Our target was the Mut7-C RNAse domain-containing protein from Candidatus Methanosuratincola.
Target sequence: MRFVADAMLGKLARWLRIIGYDTEYLPSAGDDELISAAEGGGRLLLTRDSELFRRAVRRGVPAILIKSTTIVGELSEIARTLGLKPSGETRCPLCNALLVEGGEGQGVPARGEIWECPRCRKFYWHGTHWLKINETLEASGLR
The binder was a minibinder of 64 residues, and this was its starting sequence: MSEEEFEIFIKSLVRFIKSSDEESKKQWAKIYINALLAQSSRDDVLEKLKKFSPEVYEFVLKYL

The predicted pose of the binder on its target:
């Protein structure tokens, strides 16, 4: 499953990337541009905007109208609708590129698994932030 | 939603179903039906599906 998220769903887009799903986030795109990106990319449109949702449907583009205002609620809506699970991969929350294992970087803890975005060159690791991520996934029915 | 718009939308569903495994077919069916139910009654949606394609109608019923 591949996604495109409207401007209001930037946090949701980052979370979908974290659990391994290719998610386009185009905060400067207009409605027609978002619908065209969804259609051309074979992407499910995620939106909080009911007018954008109706326009997408009328053009034959699949969409979900996200009603919750919390990240746990948004993730729960998607998990329930799609039966979505973490894919076993992780994507960069900033740029959507697949993360790669390993590497040494300054300021990176020596212990635990280390991941790197090959595009933006940021490092990620399993620390206290990762524990909070797992708590959020569990609360959303994704763990 | 016009009958023409409904047909365009359901033809999109058929395309995804044809290229998908059984779990993905279920996901696409739920997405498309939930989108239609956001704009029309259940009875109206089911009637239009049955008229358009009895085969798609029978498939969708499994996931309602």
């Amino acid at each position: 499953m591949r996604f495109v998220a409207d401007a209001m769903l930037g946090k949701l887009a980052r979370w979908l990337r974290i659990i391994g799903y290719d998610t386009e986030y185009l905060p400067s795109a207009g409605d027609d541009e978002l619908i065209s990106a969804a259609e051309g990319g074979g992407r499910l449109l995620l939106t909080r905007d009911s007018e954008l949702f109706r326009r997408a449907v009328r053009r034959g583009v699949p969409a979900i109208l996200i009603k919750s205002t919390t990240i746990v609620g948004e993730l729960s809506e998607i998990a329930r609708t799609l039966g979505l699970k973490p894919s076993g991969e992780t994507r960069c929350p900033l740029c959507n590129a697949l993360l790669v294992e390993g590497g040494e970087g300054q300021g990176v803890p020596a212990r635990g698994e280390i991941w790197e975005c090959p595009r933006c060159r940021k490092f990620y690791w399993h620390g206290t932030h990762w524990l909070k991520i797992n708590e959020t996934l569990e609360a959303s029915g994704l763990r | 939603m016009s009958e023409e718009e409904f047909e365009i939308f359901i033809k999109s569903l058929v395309r995804f179903i044809k290229s998908s495994d059984e779990e993905s077919k279920k996901q696409w069916a739920k997405i498309y039906i939930n989108a239609l139910l956001a704009q029309s009654s259940r009875d109206d949606v089911l009637e239009k599906l049955k008229k358009f394609s009895p085969e798609v109608y029978e498939f969708v019923l499994k996931y309602l």
Everything that follows was computed, the structures as well as the verdicts on binding, which came from a model's judgment of the interface and not from any measurement.

The first mutant carried two substitutions, phenylalanine 16 to tryptophan and asparagine 34 to aspartate. Together they seemed to hurt binding badly, by the model's prediction, so the working design stayed as it was. Phe16, on the binder's first helix, had rested against the target's Pro62. Asn34, on the second helix, only grazed the target's Thr81. The model could not place the mutant reliably, so its new contacts are unknown. Tryptophan is bulkier than phenylalanine and may have crowded the proline, but the two changes were never separated.

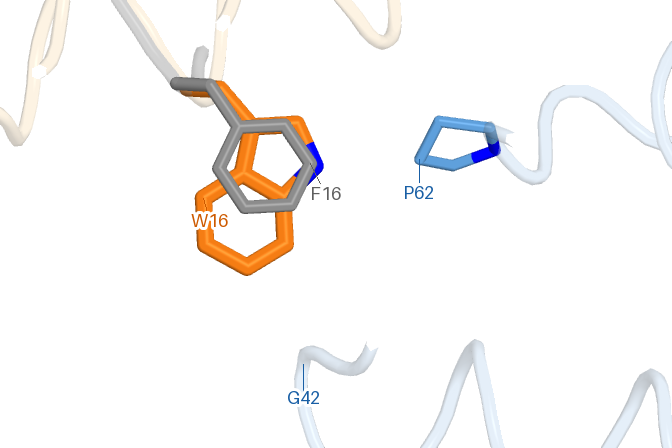
Phenylalanine 16 to tryptophan, with the old side chain in gray, the new one in orange, and the target's Gly42 and Pro62 in blue. Throughout, dashed lines are the polar contacts of just the one model drawn; a bond that most other predictions lack is treated as absent in the text.

Next came isoleucine 8 to valine with glutamine 39 to histidine. Predicted binding deteriorated against the working design, though not drastically, and neither substitution was kept. Ile8, on the first helix, had made light contact with the target's Arg59 and Gly60. Gln39, on the second, had lightly touched Arg54 and Val57. No trustworthy placement came back for the mutant. Valine is smaller than isoleucine, so it may have reached the target less well, but that is only an inference.

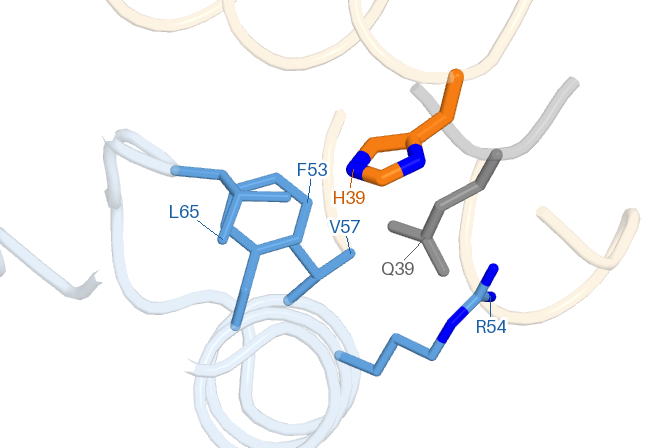
Glutamine 39 to histidine, shown with the target's Phe53, Arg54, Val57 and Leu65.

The third mutant changed two residues of the second helix: isoleucine 31 to leucine and alanine 35 to glutamine. With both applied, contact with the target was predicted to weaken severely, and the working design did not change. Ile31 had sat among the target's Met1, Leu44 and Leu82, an oily group, while the small Ala35 lay against Phe53. The mutant's own pose was too uncertain to read. Glutamine is larger and more polar than alanine, which may have suited the space beside Phe53 poorly.

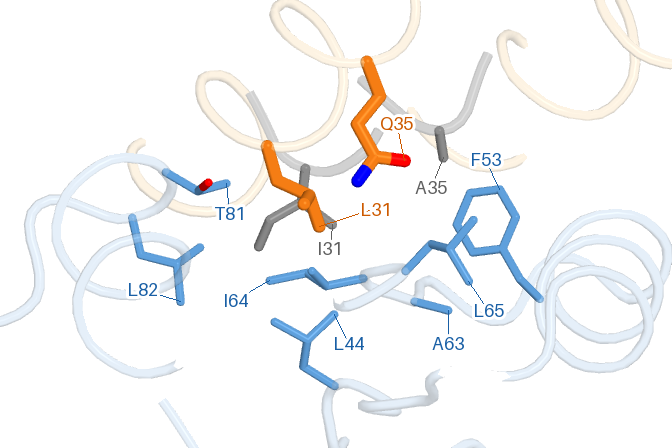
Isoleucine 31 to leucine and alanine 35 to glutamine, near target residues including Leu44, Phe53 and Leu82.

Then lysine 18 became alanine and glutamine 39 became leucine. This pair seemed to help binding, according to the model, and both substitutions went into the working design. Residue 18, on the first helix, had no steady contact with the target before or after. Residue 39 changed a good deal: where glutamine had only brushed Arg54 and Val57, leucine settled against Phe53, Arg54 and Val57. An oily side chain plausibly suits Phe53 and Val57 better than a polar one, although the lysine change came along with it.

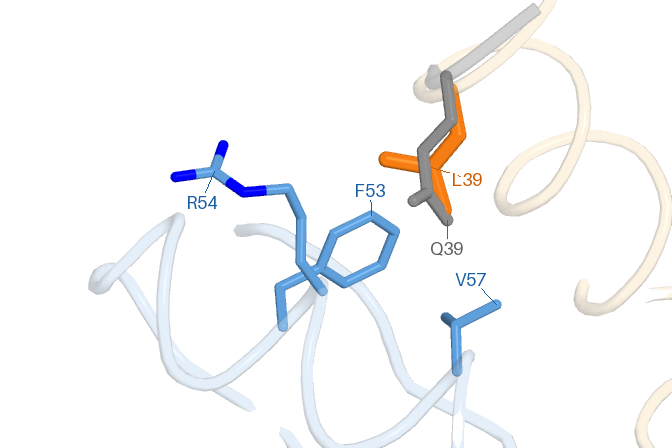
Glutamine 39 to leucine, beside the target's Phe53, Arg54 and Val57.

Two tryptophans came next, glutamate 5 to tryptophan and isoleucine 31 to tryptophan. Predicted binding deteriorated sharply against the working design, which was left alone. Glu5, near the start of the first helix, had lain along the target's Arg58, and Ile31 had nestled against Leu44 and Leu82. The mutant had no dependable pose. One likely cost was charge: glutamate is negative and suits a positive arginine, and tryptophan gives that up. The share owed to position 31 can't be told.

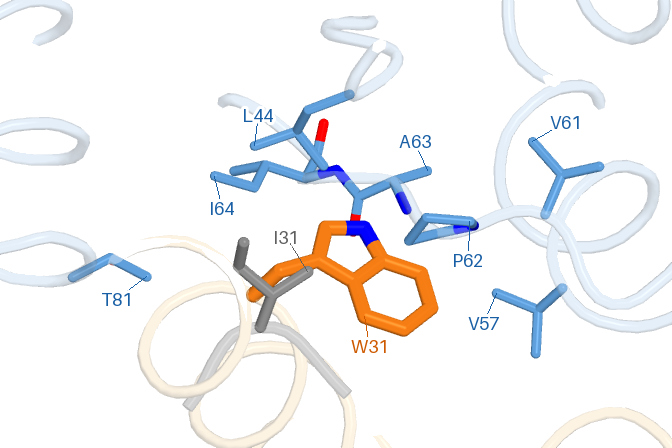
Isoleucine 31 to tryptophan, laid onto the earlier design's pose, near target residues including Leu44, Pro62 and Thr81.

The following mutant paired isoleucine 8 to arginine with alanine 38 to glutamate. With these in place, contact with the target was predicted to strengthen, and both were carried forward. Arg8 hydrogen-bonded to the backbone of the target's Arg58 and lay against Arg59 and Gly60, which isoleucine had merely grazed. On the second helix, Glu38 kept the contact with Phe53 and added a salt bridge to Lys67, a sensible match of opposite charges. Elsewhere, the binder's Lys30 gained a hydrogen bond to the backbone of Arg80 and a contact with Thr81. Any of these could have contributed.

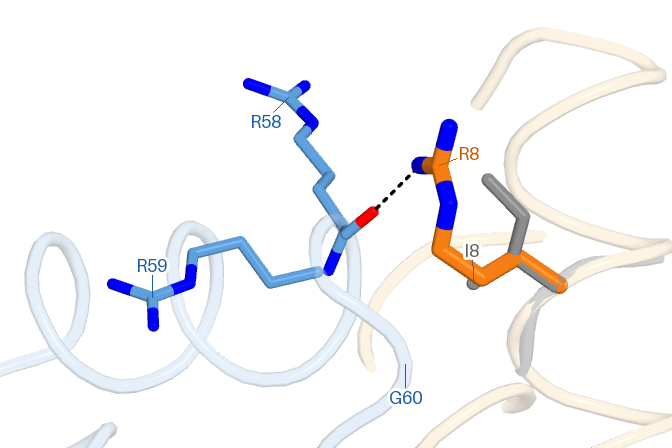
Isoleucine 8 to arginine, with the target's Arg58, Arg59 and Gly60.

Phenylalanine 9 to leucine and lysine 30 to glutamate were tried together. They seemed to hurt binding a great deal, again as a prediction, and were dropped. Phe9, on the first helix, had been pressed against the target's Val57, Gly60 and Pro62. Lys30 had held the Arg80 backbone and touched Thr81. The model offered no reliable view of the replacements. Leucine is oily but smaller than phenylalanine and has no aromatic ring, so it may have covered that patch less fully.

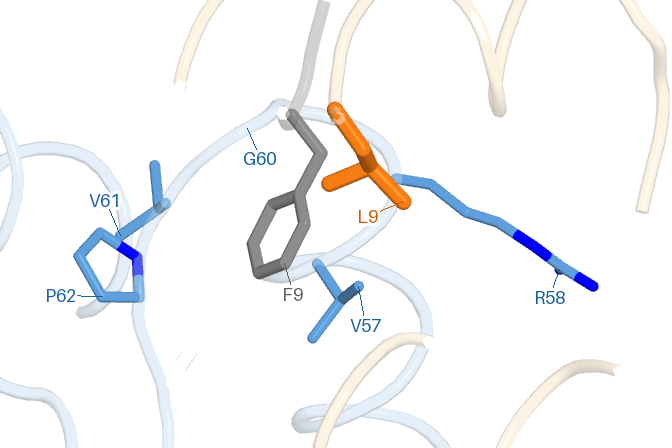
Phenylalanine 9 to leucine, near target residues including Val57, Gly60 and Pro62.

Another mutant combined glutamate 5 to tyrosine with glutamate 38 to aspartate. Predicted binding fell far below that of the working design, which kept both glutamates. Glu5 had been lying along Arg58, while Glu38 touched Phe53 and paired with Lys67. With no confident structure for the mutant, we can't say whether the Lys67 pairing survived. Tyrosine lacks glutamate's negative charge, which may have mattered beside Arg58. Aspartate keeps the charge but is shorter.

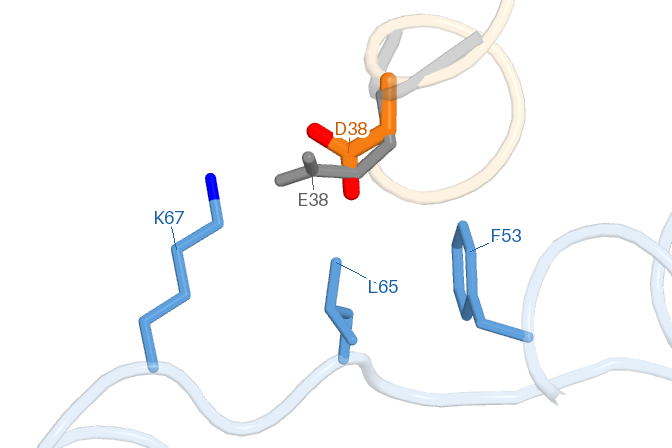
Glutamate 38 to aspartate, laid onto the earlier design's pose, with the target's Phe53, Leu65 and Lys67.

Four substitutions arrived at once in the next mutant: glutamate 5 to aspartate, isoleucine 17 to leucine, lysine 30 to arginine and valine 56 to alanine. Contact with the target was expected to strengthen overall, and all four joined the working design. The contact list doesn't show why. Asp5 stayed against Arg58, and residues 17 and 56 had no steady contact before or after. Arg30 kept Thr81 but lost the hydrogen bond to the Arg80 backbone, and the binder's Trp28 let go of Leu44. We can't single out a cause.

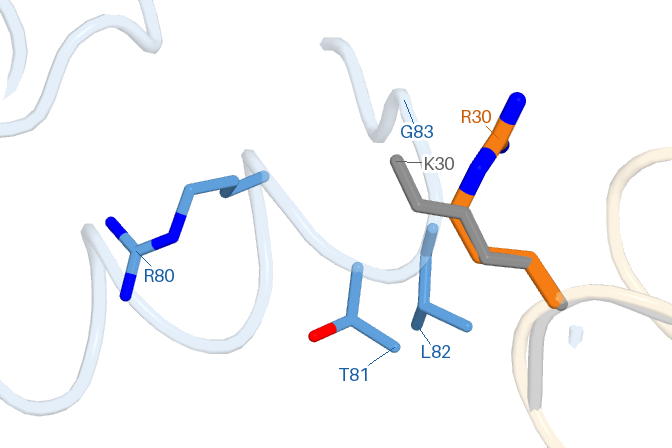
Lysine 30 to arginine, near the target's Arg80, Thr81, Leu82 and Gly83.

On the second helix, tyrosine 32 became histidine and leucine 39 became proline. The pair seemed to hurt binding heavily, in the model's estimate, and the working design stood. Tyr32 had rested on the target's Pro62, and Leu39 had held Phe53, Arg54 and Val57. The mutant's pose was not dependable. Proline is well known for disrupting helices, so placing one within this helix probably did damage, though the histidine may have added to it.

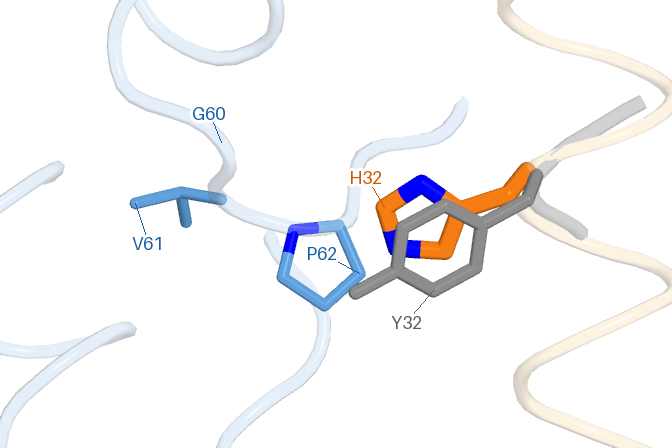
Tyrosine 32 to histidine, with the target's Gly60, Val61 and Pro62.

Phenylalanine 16 to asparagine came with lysine 62 to proline, on the binder's last helix. Predicted binding improved over the working design, and both were kept. Phe16 no longer had a steady contact by this stage, and Asn16 only skimmed Pro62. Residue 62 touched nothing on the target either way. Other binder residues shifted: Arg30 reached Leu82, Ile31 regained Met1 and Asn34 settled on Thr81, while Gln27 lost its hold on Leu82. Perhaps those shifts helped, but the direct contacts don't settle it.

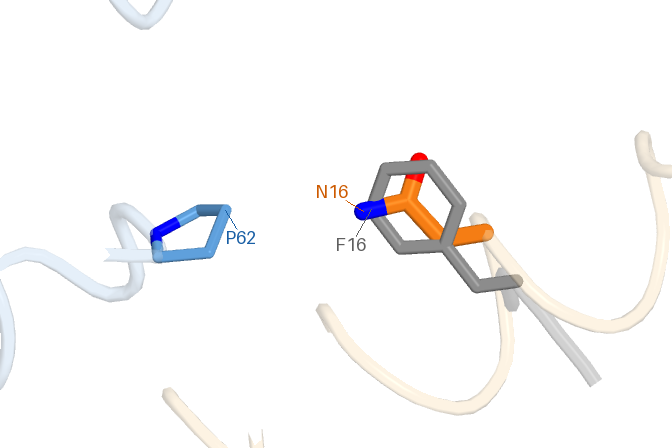
Phenylalanine 16 to asparagine, beside the target's Pro62.

The next mutant changed four contact residues: aspartate 5 to glutamate, arginine 8 to glycine, phenylalanine 9 to tryptophan and leucine 39 to glutamine. With all four applied, contact with the target was predicted to weaken greatly, and none was kept. Asp5 had by now formed a salt bridge with Arg58; Glu5 still touched that arginine without the salt bridge. Gly8 lost everything Arg8 had held, and Gln39 lost Phe53, Arg54 and Val57. Trp9 kept its neighbors and even added Val61. The likeliest losses were therefore at 8 and 39, since glycine has no side chain to reach with.

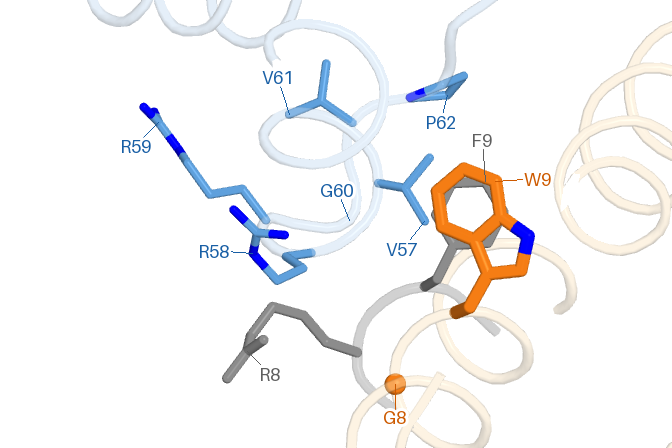
Phenylalanine 9 to tryptophan and arginine 8 to glycine, near target residues including Val57, Arg58 and Pro62.

Four more went in together: aspartate 5 to alanine, arginine 8 to glutamate, tyrosine 32 to tryptophan and leucine 39 to methionine. They seemed to hurt binding strongly, as predicted, and the working design was unchanged. Trp32 and Met39 kept their old contacts and gained a few. Ala5, however, lost Arg58 altogether, and Glu8 barely met it, giving up Arg59 and Gly60. Phe9 also let go of Gly60 and Pro62. Alanine has no charge to offer Arg58, which may explain part of the drop.

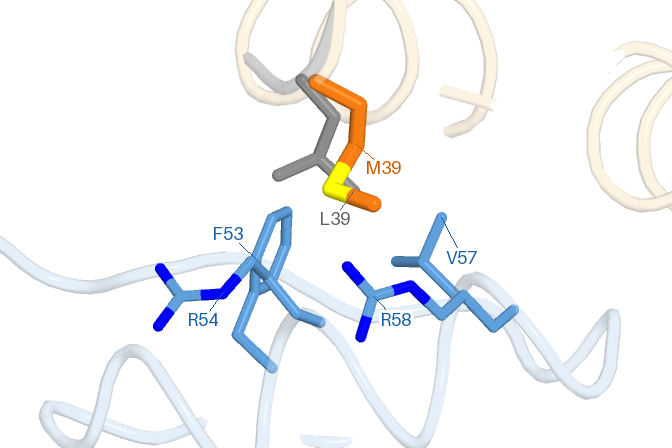
Leucine 39 to methionine, with the target's Phe53, Arg54, Val57 and Arg58.

After that came arginine 8 to histidine, phenylalanine 9 to valine, alanine 35 to arginine and glutamate 38 to methionine. Predicted binding deteriorated markedly against the working design, so all four were discarded. They replaced the hold on Arg58, Arg59 and Gly60, the aromatic contact with Val57, Gly60 and Pro62, the small residue against Phe53, and the salt bridge to Lys67. The mutant could not be posed with confidence. Methionine carries no charge to pair with Lys67, one probable loss among several.

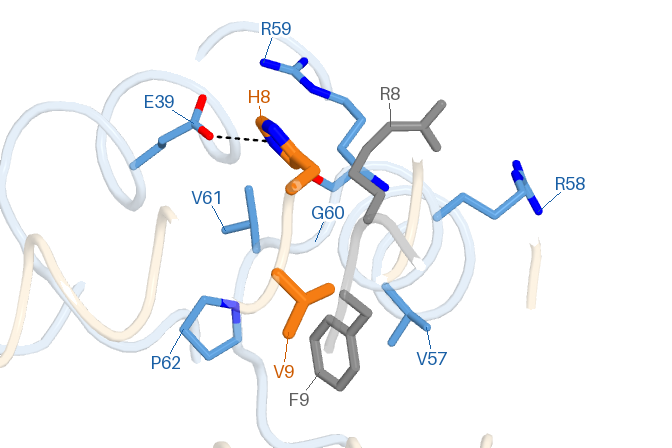
Arginine 8 to histidine and phenylalanine 9 to valine, near target residues including Val57, Arg58 and Pro62.

Arginine 8 to tryptophan, serine 12 to arginine, arginine 30 to serine and asparagine 34 to glutamine formed the next set. With them applied, contact with the target was predicted to weaken by a wide margin, and the working design held its place. Ser12, on the first helix, had hydrogen-bonded to the backbone of the target's Gly60. Arg30 had lain on Thr81 and Leu82, and Asn34 on Thr81. No reliable pose emerged. Arginine is far larger than serine and may not have fitted against Gly60.

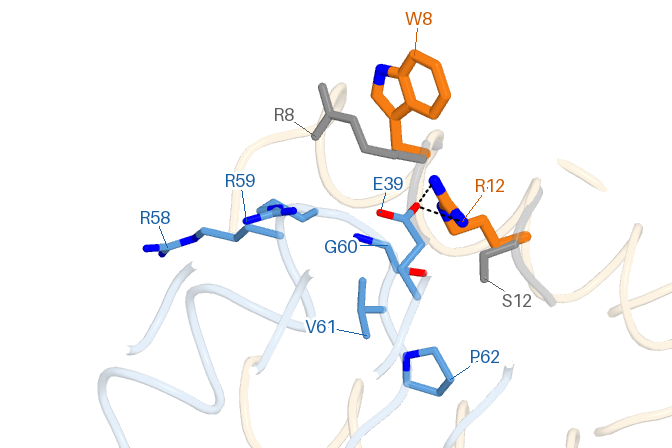
Serine 12 to arginine and arginine 8 to tryptophan, near target residues including Arg58, Arg59 and Gly60.

A milder mutant had aspartate 5 to glutamate and valine 14 to alanine. These seemed not to matter for predicted binding, and the working design was not replaced. Glu5 kept both the contact and the salt bridge with Arg58, as expected from an equal charge. Residue 14, on the first helix, had no steady contact in either version. A few contacts elsewhere slipped, from Ser12, Arg30 and Ile31, without a visible penalty.

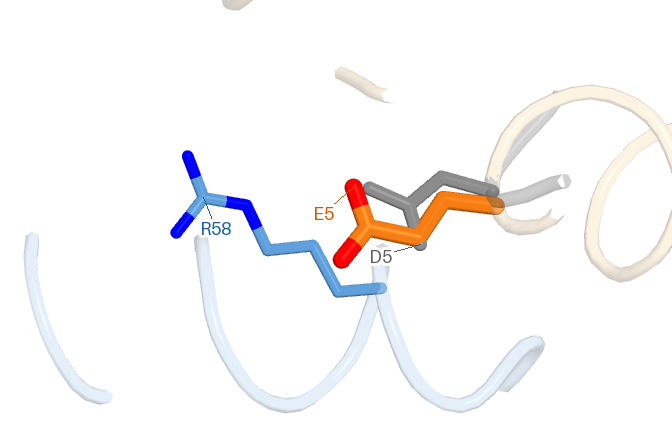
Aspartate 5 to glutamate, beside the target's Arg58.

Aspartate 5 to glutamate returned, this time with serine 2 to threonine in the loop before the first helix. Predicted binding held steady against the working design, which again stayed put. Residue 2 touched nothing on the target before or after, and Glu5 once more kept its salt bridge with Arg58. Either acid seemed to serve there.

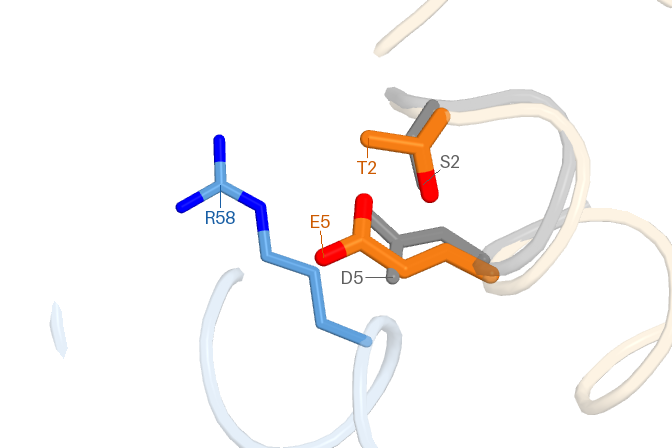
Aspartate 5 to glutamate and serine 2 to threonine, with the target's Arg58.

Then phenylalanine 9 became histidine and glutamate 38 became lysine. Contact with the target was predicted to weaken drastically, and neither was adopted. His9 gained a hydrogen bond to the backbone of Val57 and kept Val57 and Gly60, but lost Pro62. Lys38 lost Phe53, Leu65 and the Lys67 salt bridge, which fits two positive charges repelling each other. New contacts from the binder's Ser24, Gln27 and Trp28 didn't make up the difference.

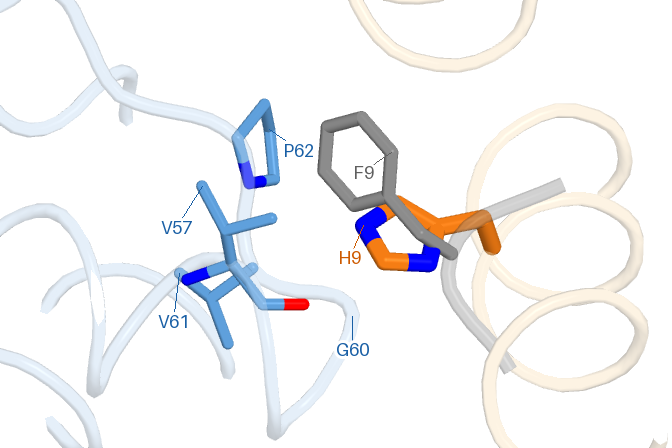
Phenylalanine 9 to histidine, with the target's Val57, Gly60, Val61 and Pro62.

That left the mutant with asparagine 16 and proline 62 as the overall best, predicted to bind far better than the starting design.
Final sequence: MSEEDFERFIKSLVRNLASSDEESKKQWARIYINALLELSSRDDVLEKLKKFSPEAYEFVLPYL

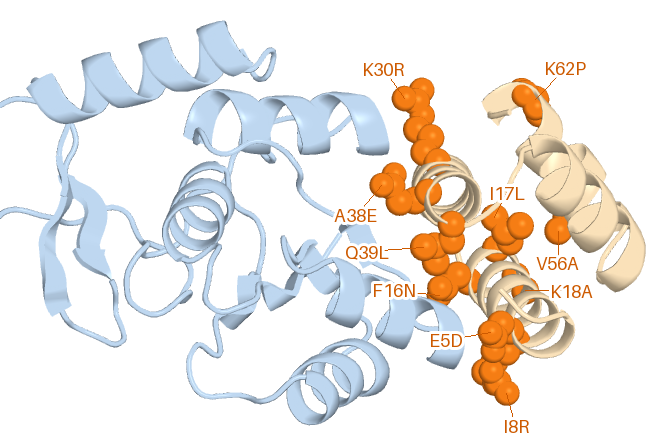
The whole final complex, target in pale blue and binder in pale orange, with side chains that differ from the start as orange spheres.

So what does this target seem to want? The predictions favor an acid at position 5, aspartate or glutamate, facing the target's Arg58. They favor arginine at 8, reaching the Arg58 backbone, and phenylalanine at 9 against Val57, Gly60 and Pro62. Small serine at 12 suits Gly60. On the second helix, they favor a positive residue at 30 and asparagine at 34 near Thr81, isoleucine at 31 among Met1, Leu44 and Leu82, and tyrosine at 32 on Pro62. Alanine at 35 and leucine at 39 suit the Phe53 side, with glutamate at 38 pairing with Lys67. Trp28, which touches Met1 and Pro62, was never varied.

What to avoid, on the same evidence, is losing the acid at 5, putting a positive or uncharged residue at 38, placing proline at 39, or swapping the small residues at 12 and 35 for large ones. Nearly all of these lessons come from substitutions made in company, so they are leanings. The firmest is that aspartate and glutamate are interchangeable at 5, since that swap twice left predicted binding level alongside partners that touched nothing.